The target was a HicB-like antitoxin of toxin-antitoxin system domain-containing protein from Oscillospiraceae.

Target sequence: MKLVYPVIFTEDPAGGYMAYVPDLEINTQGEDLAEAIAMARDAMGLVGIDMEDDGKPFPAPSQHVDCPTGGIVSLVDVDLVAYRSS

Starting minibinder sequence: GALSPPHARRKVRVPEPVAHEVFRELIRLARAGELGNVAPRGLTREPDGEVFLWILAERLEGESREAEEEKLEALAKRIERIIERYERERRR

In silico complex, binder last:
């Protein structure tokens, strides 16, 4: 199972980046943008395998997300099969 | 074994007003090397407003699933103490 969702990245006033996955209601963070992307992918994987194990359906990816001024929106993917093996 | 179980994982309920601060503290502890192979991954919000903090034990060679679960339980108890501290400070 492969997941793809839009993720909103915003600068944290305390430093680094916040990452928000609106379709799954996930919040995480990284020290820089690259780490925030990796943390978002890891969080999507972790929450995703838990949803899979519970038999919960995955929401369709949002086509439009509201991005704060200065924020970045990007699609992030995770392969749940690979995630379970890592 | 040939078919290892998936990552040991746990979610811990955290009161919304302190969730960001609790998560940030756990990230700081992880970066300082204080959590070993257990790490915070993120917060989720349920439709009813409940917030959960997700923690993961990364698989280490030679470590049993039981040992991983004990580490998760220990971190969950530590998180409860951190929550209590931040909640106390908010009331002041």
């Amino acid at each position: 199972m492969k997941l793809v969702y839009p993720v909103i990245f915003t600068e944290d006033p305390a430093g680094g980046y916040m990452a928000y996955v609106p379709d799954l209601e996930i919040n995480t963070q990284g020290e820089d943008l690259a780490e925030a992307i990796a943390m978002a992918r890891d969080a999507m994987g972790l929450v995703g395998i838990d949803m899979e194990d519970d038999g919960k359906p995955f929401p369709a990816p949002s086509q439009h997300v509201d991005c704060p001024t200065g924020g970045i929106v990007s699609l992030v993917d995770v392969d749940l099969v690979a995630y379970r093996s890592s | 074994g040939a078919l290892s179980p998936p990552h040991a994982r746990r979610k811990v309920r955290v009161p919304e007003p302190v969730a960001h601060e609790v998560f940030r503290e756990l990230i700081r502890l992880a970066r300082a090397g204080e959590l070993g192979n257990v790490a915070p991954r993120g917060l989720t919000r349920e439709p009813d407003g409940e917030v959960f903090l997700w923690i993961l034990a990364e698989r280490l060679e030679g470590e049993s699933r039981e040992a991983e679960e004990e580490k998760l339980e220990a971190l969950a108890k530590r998180i409860e103490r951190i929550i209590e501290r931040y909640e106390r400070e908010r009331r002041r």

Every structure and every effect on binding described here came from computation rather than a laboratory test.

The first design placed H20L, R41F and R45A on the binder, and predicted affinity fell sharply relative to the template, the best design so far. No reliable pose emerged. Helical His20 had rested against the target's Met18, while strand residue Arg45 paired backbones with target Glu25. Arg41, on the same strand, had formed a salt bridge with target Asp42, which phenylalanine could not supply.

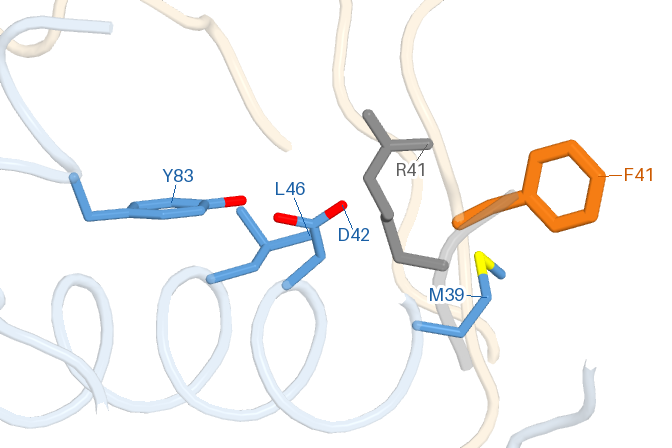
R41F laid onto the earlier pose near target Asp42 and Leu46, with the old side chain gray, the new one orange and target residues blue. Each close-up shows one of several predicted models, with close polar atoms joined by dashes; the text follows the consensus of the predictions, so the two can differ.

The I27V, T44P variant was expected to bind far less tightly than the template. Its placement was uncertain. Helical Ile27 had only grazed the target, but Thr44 had nestled against target Ile26 and Val47. Proline may have distorted the binder strand that paired with the target's.

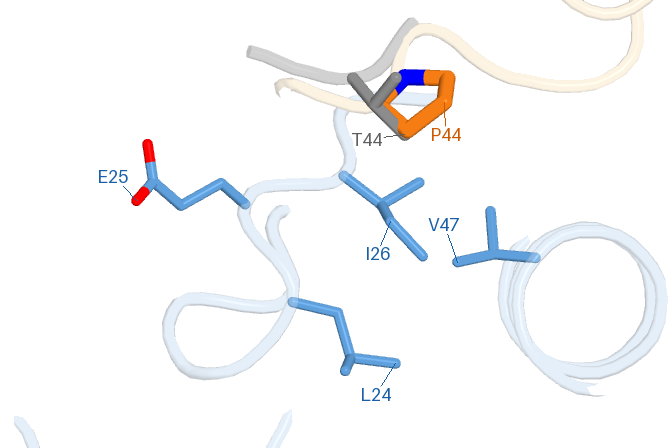
T44P with target Leu24, Glu25, Ile26 and Val47.

Combining R9Y, P40R and I55Q gave much weaker predicted binding, with no dependable pose. Strand residues Pro40 and Ile55 had hardly reached the target. Arg9, on the first strand, had lain against target Leu46 and Ile49 and formed salt bridges with Asp50 and Asp53.

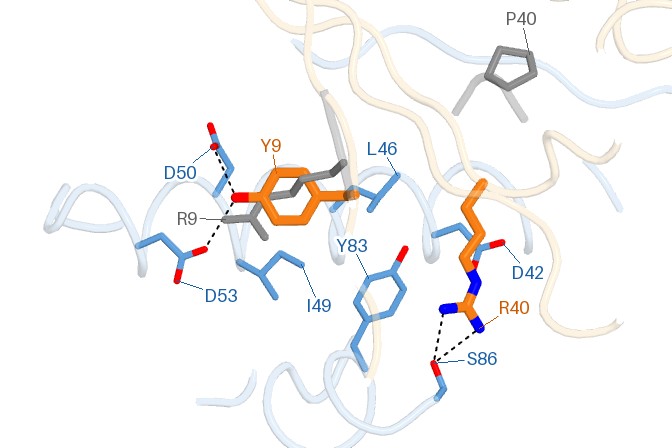
R9Y and P40R with target Asp42, Leu46, Asp50 and Asp53.

In the P40L, R41S design, the modelled interaction was greatly weakened. The binder found no convincing position. Serine lacked both the charge that Arg41 had offered target Asp42 and the length it had laid against Leu46.

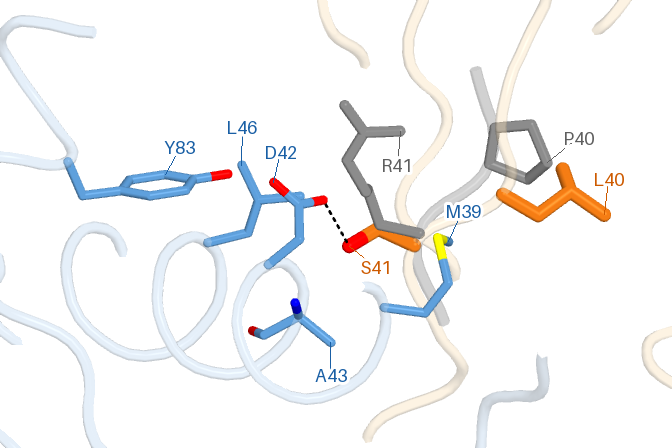
R41S and P40L with target Met39, Asp42 and Leu46.

P40M with R41M brought a large loss in predicted affinity, and the pose was again unresolved. Methionine offered a long, flexible chain without a charge, hinting that length was not enough at binder position 41, although Pro40 had changed too.

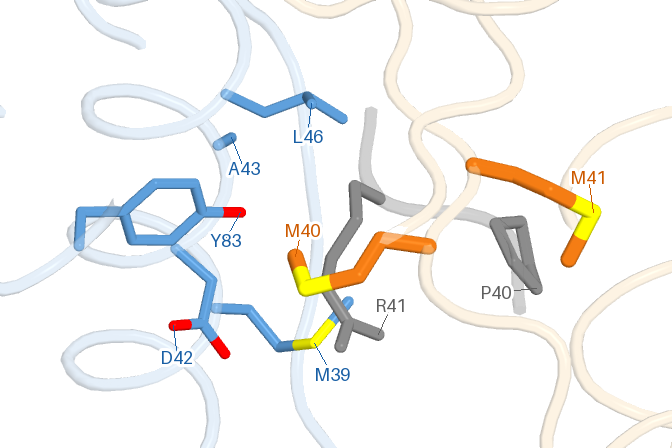
R41M and P40M laid onto the earlier pose near target Asp42 and Leu46.

The binder with P6L, R9I and L43T was predicted to bind more avidly than the template. Ile9 gave up both salt bridges but kept hydrophobic contact with target Leu46 and Ile49. Loop residue Leu6 made no lasting contact, and Thr43 retained the backbone pairing with target Asn27. On the binder's helix, His20 gained a hydrogen bond to target Asp12, and Arg24 settled against Ala14 and Gln29. No single replacement could be credited, and all three entered the template.

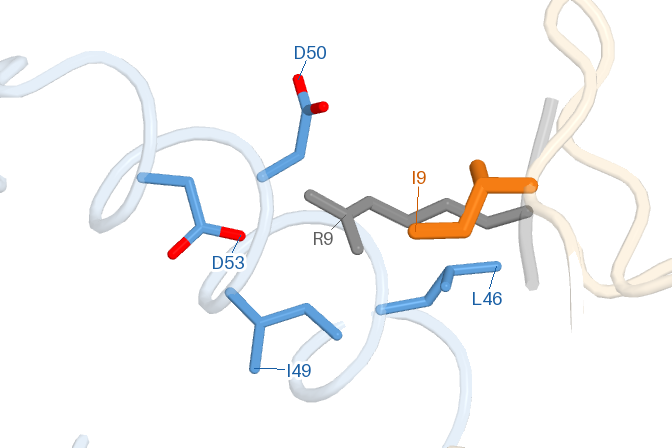
R9I with target Leu46, Ile49, Asp50 and Asp53.

With G1T, L3W and R41W on the binder, computed affinity dropped steeply. No trustworthy complex formed. In the opening loop, Gly1 had merely brushed the target, whereas Leu3 had packed against its Ile49, Tyr83 and Arg84. Tryptophan added bulk at positions 3 and 41 and removed the charge facing target Asp42.

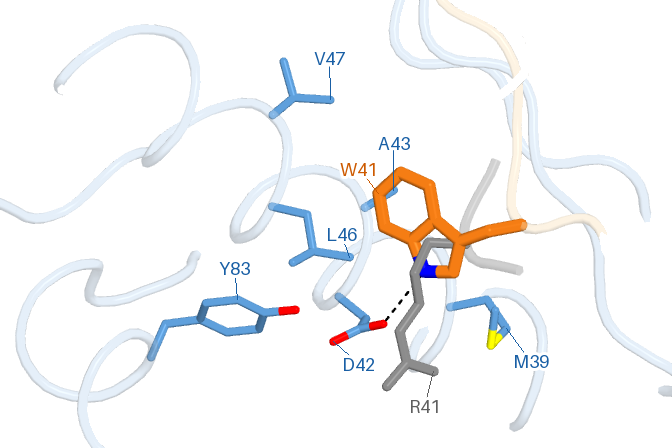
R41W with target Asp42, Leu46 and Val47.

The L3E, R24T, R41H variant was expected to bind much less tightly. Glu3 lost leucine's packing. Thr24 kept a hydrogen bond to target Gln29 but no longer reached Asp12, Ala14 or Gly15. His41 preserved the backbone bond to target Thr28 and the contact with Leu46, but lost Asp42, plausibly because histidine is shorter and usually neutral.

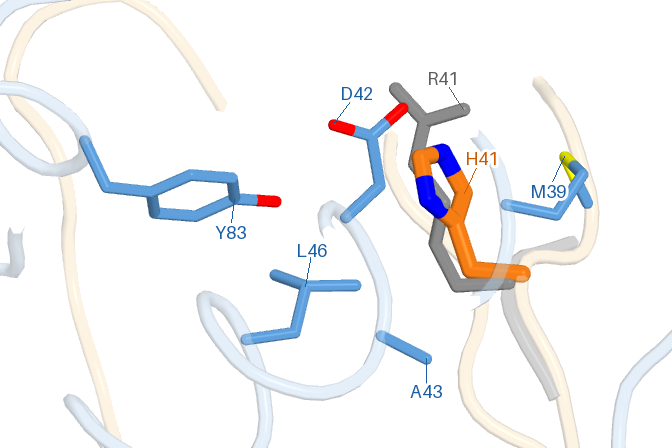
R41H with target Met39, Asp42 and Leu46.

F23V with R31W showed weaker binding than the template in the prediction. Both lay on the binder's helix. Phe23 had covered target Thr28 and Gln29, whereas the smaller valine only skimmed Gln29. Trp31 forfeited arginine's salt bridges to target Glu31 and Glu35. Binder Ile27 picked up packing against Gln29 and Met39, apparently too little to compensate.

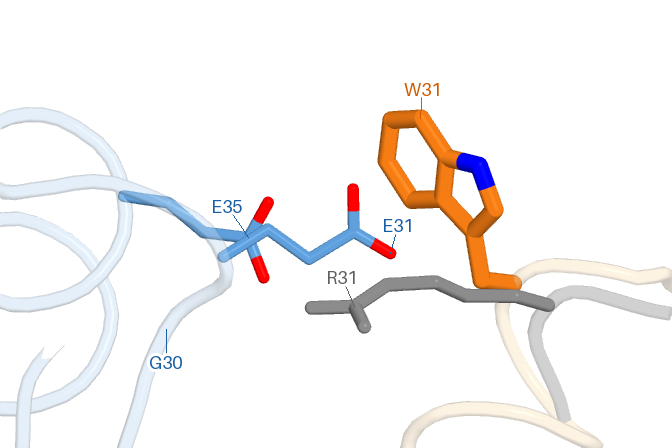
R31W with target Gly30, Glu31 and Glu35.

In the R31N, P40Q, W54F design, the predicted interaction was severely weakened. Its pose remained uncertain. Asparagine removed the charge facing the target's glutamates, and phenylalanine offered a smaller ring where Trp54, on the third strand, had spanned target Leu46, Val47 and Asp50.

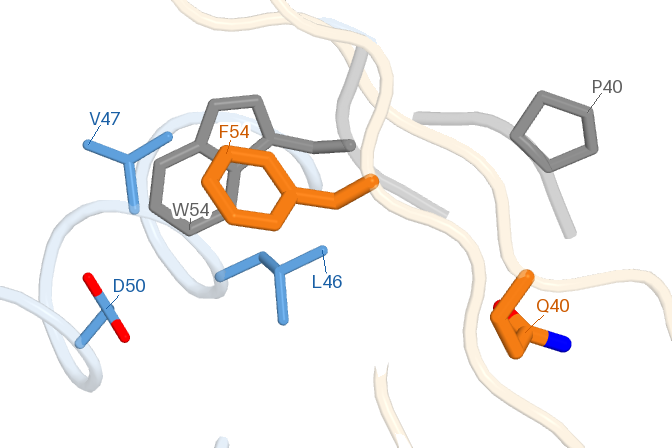
P40Q and W54F laid onto the earlier pose near target Leu46, Val47 and Asp50.

H7R with R41K produced a gain in predicted affinity. Loop residue His7 had no stable contact in the template, while Arg7 hydrogen-bonded to the backbone of target Ser86. Lys41 retained arginine's hold on target Thr28, Asp42 and Leu46, including the salt bridge, suggesting that either long, positive side chain suited this spot. Both replacements were carried forward.

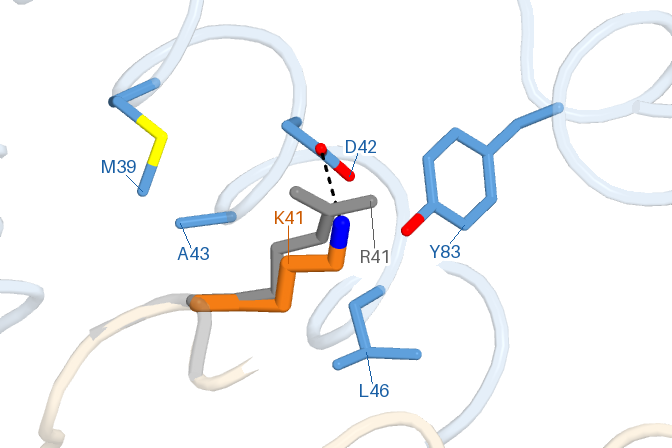
R41K with target Asp42, Ala43 and Leu46.

The binder with I9R, I27R and F52Y was expected to bind more avidly than the template. Restored Arg9 regained its salt bridges to target Asp50 and Asp53, while binder Lys11 lost its own to Asp50. Arg27 paired with target Glu35 and packed along Met39, which isoleucine had only grazed. Strand residue Tyr52 stayed clear of the target, and Arg7 now leaned on target Ile49 and Arg84. Better charge matching may have helped, though arginine and isoleucine at position 9 had now each accompanied a gain. This became the template.

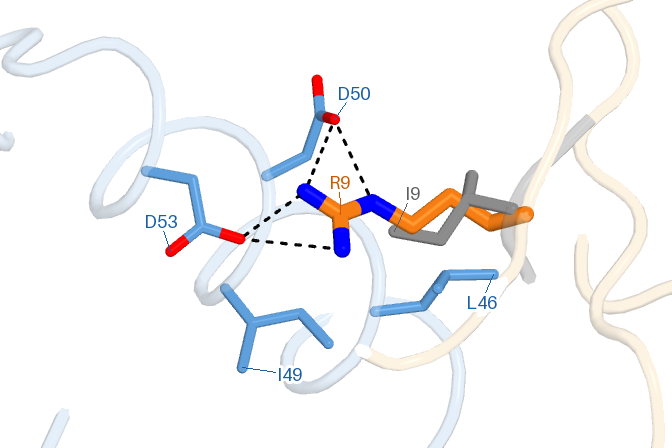
I9R with target Leu46, Ile49, Asp50 and Asp53.

With P5E, R7H and R9N on the binder, predicted affinity decreased greatly. Glu5 lost proline's backbone bond to target Arg84, and His7 let go of target Ile49, Tyr83, Arg84 and Ser86. The short, neutral Asn9 scarcely reached Asp50. Binder Arg10 stepped in against Leu46, Ile49 and Asp50, but the grip on the target's C-terminal end had loosened.

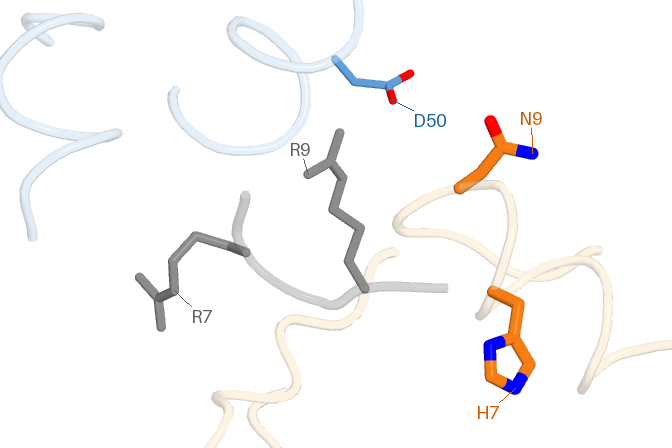
R7H and R9N near target Asp50, with the old binder laid onto the new pose.

The K41H, T44H, R59W variant was predicted to bind far less tightly. His41 kept its packing but lost the salt bridge to target Asp42. His44 still lay against target Ile26 and Val47 and added a hydrogen bond to the Leu24 backbone, while Trp59, in a loop, lost arginine's bond to the backbone of target Arg84. The missing charge at 41 was again a suspect, though not an isolated one.

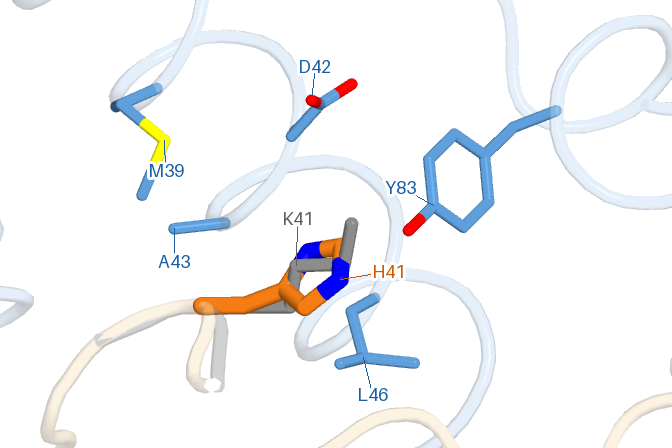
K41H with target Asp42, Ala43 and Leu46.

R24A with R45M showed computed binding on par with the template. Ala24 shed the salt bridge to target Asp12 and the bonds to Ala14 and Gly15, so those seemed dispensable here, and the contacts did not explain why. Met45 kept the pairing with target Glu25, which ran through the backbone. Neither replacement was adopted.

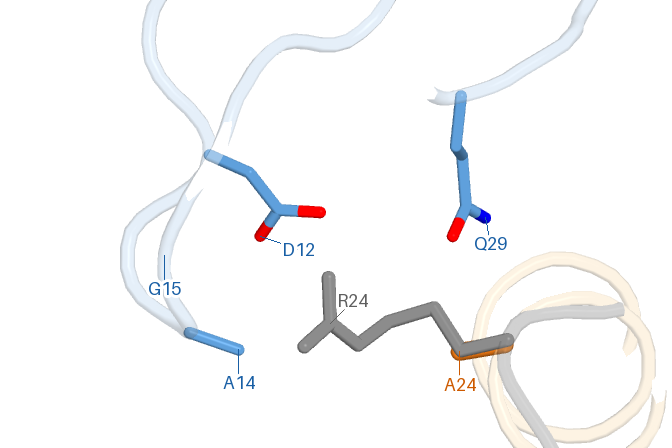
R24A with target Asp12, Ala14, Gly15 and Gln29.

In the L6R, R9K, P40W design, the modelled interaction was greatly weakened. Lys9 held target Leu46 and Asp50 but lost Asp53. Arg6 took over that salt bridge, at the price of approaching the like-charged target Arg84. Trp40 made only glancing contacts, and binder Arg7 lost its packing. Charge repulsion or the removal of Pro40 may have contributed.

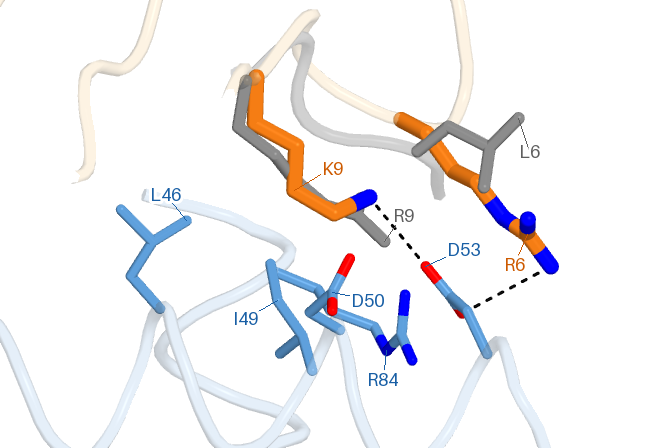
R9K and L6R with target Asp50, Asp53 and Arg84.

The best design overall was therefore the one that added I9R, I27R and F52Y. It differed from the start by P6L, H7R, I27R, R41K, L43T and F52Y, and was predicted to bind far better, through a confidently modelled interface.

Final sequence: GALSPLRARRKVRVPEPVAHEVFRELRRLARAGELGNVAPKGTTREPDGEVYLWILAERLEGESREAEEEKLEALAKRIERIIERYERERRR

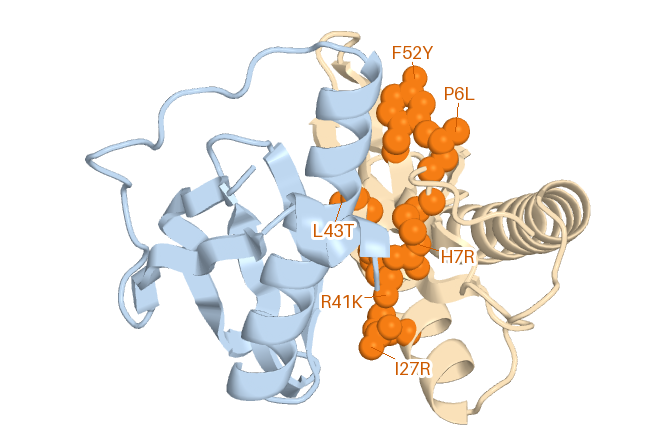
The final complex, with the target pale blue, the binder pale orange and side chains that differ from the start as orange spheres.

The predictions favored a binder strand paired with target Glu25, Asn27 and Thr28, with some side-chain freedom at binder positions 43 and 45. Around it, they favored long, positive side chains facing acidic target residues: lysine or arginine at 41 for Asp42, Arg27 for Glu35, Arg31 for Glu31, and Arg9 for Asp50 and Asp53, although isoleucine also served at 9. Packing came from binder Phe23 on target Thr28 and Gln29, Thr44 on Ile26 and Val47, and Trp54 and Leu56 on Leu46, while binder Pro5, Arg7 and Arg59 held the target's C-terminal end.

The predictions disfavored designs that removed the charge at 41, replaced Pro40, put proline at 44 or shrank the aromatics at 23 and 54. Each of these changes came with other replacements, so the individual preferences remained inferences.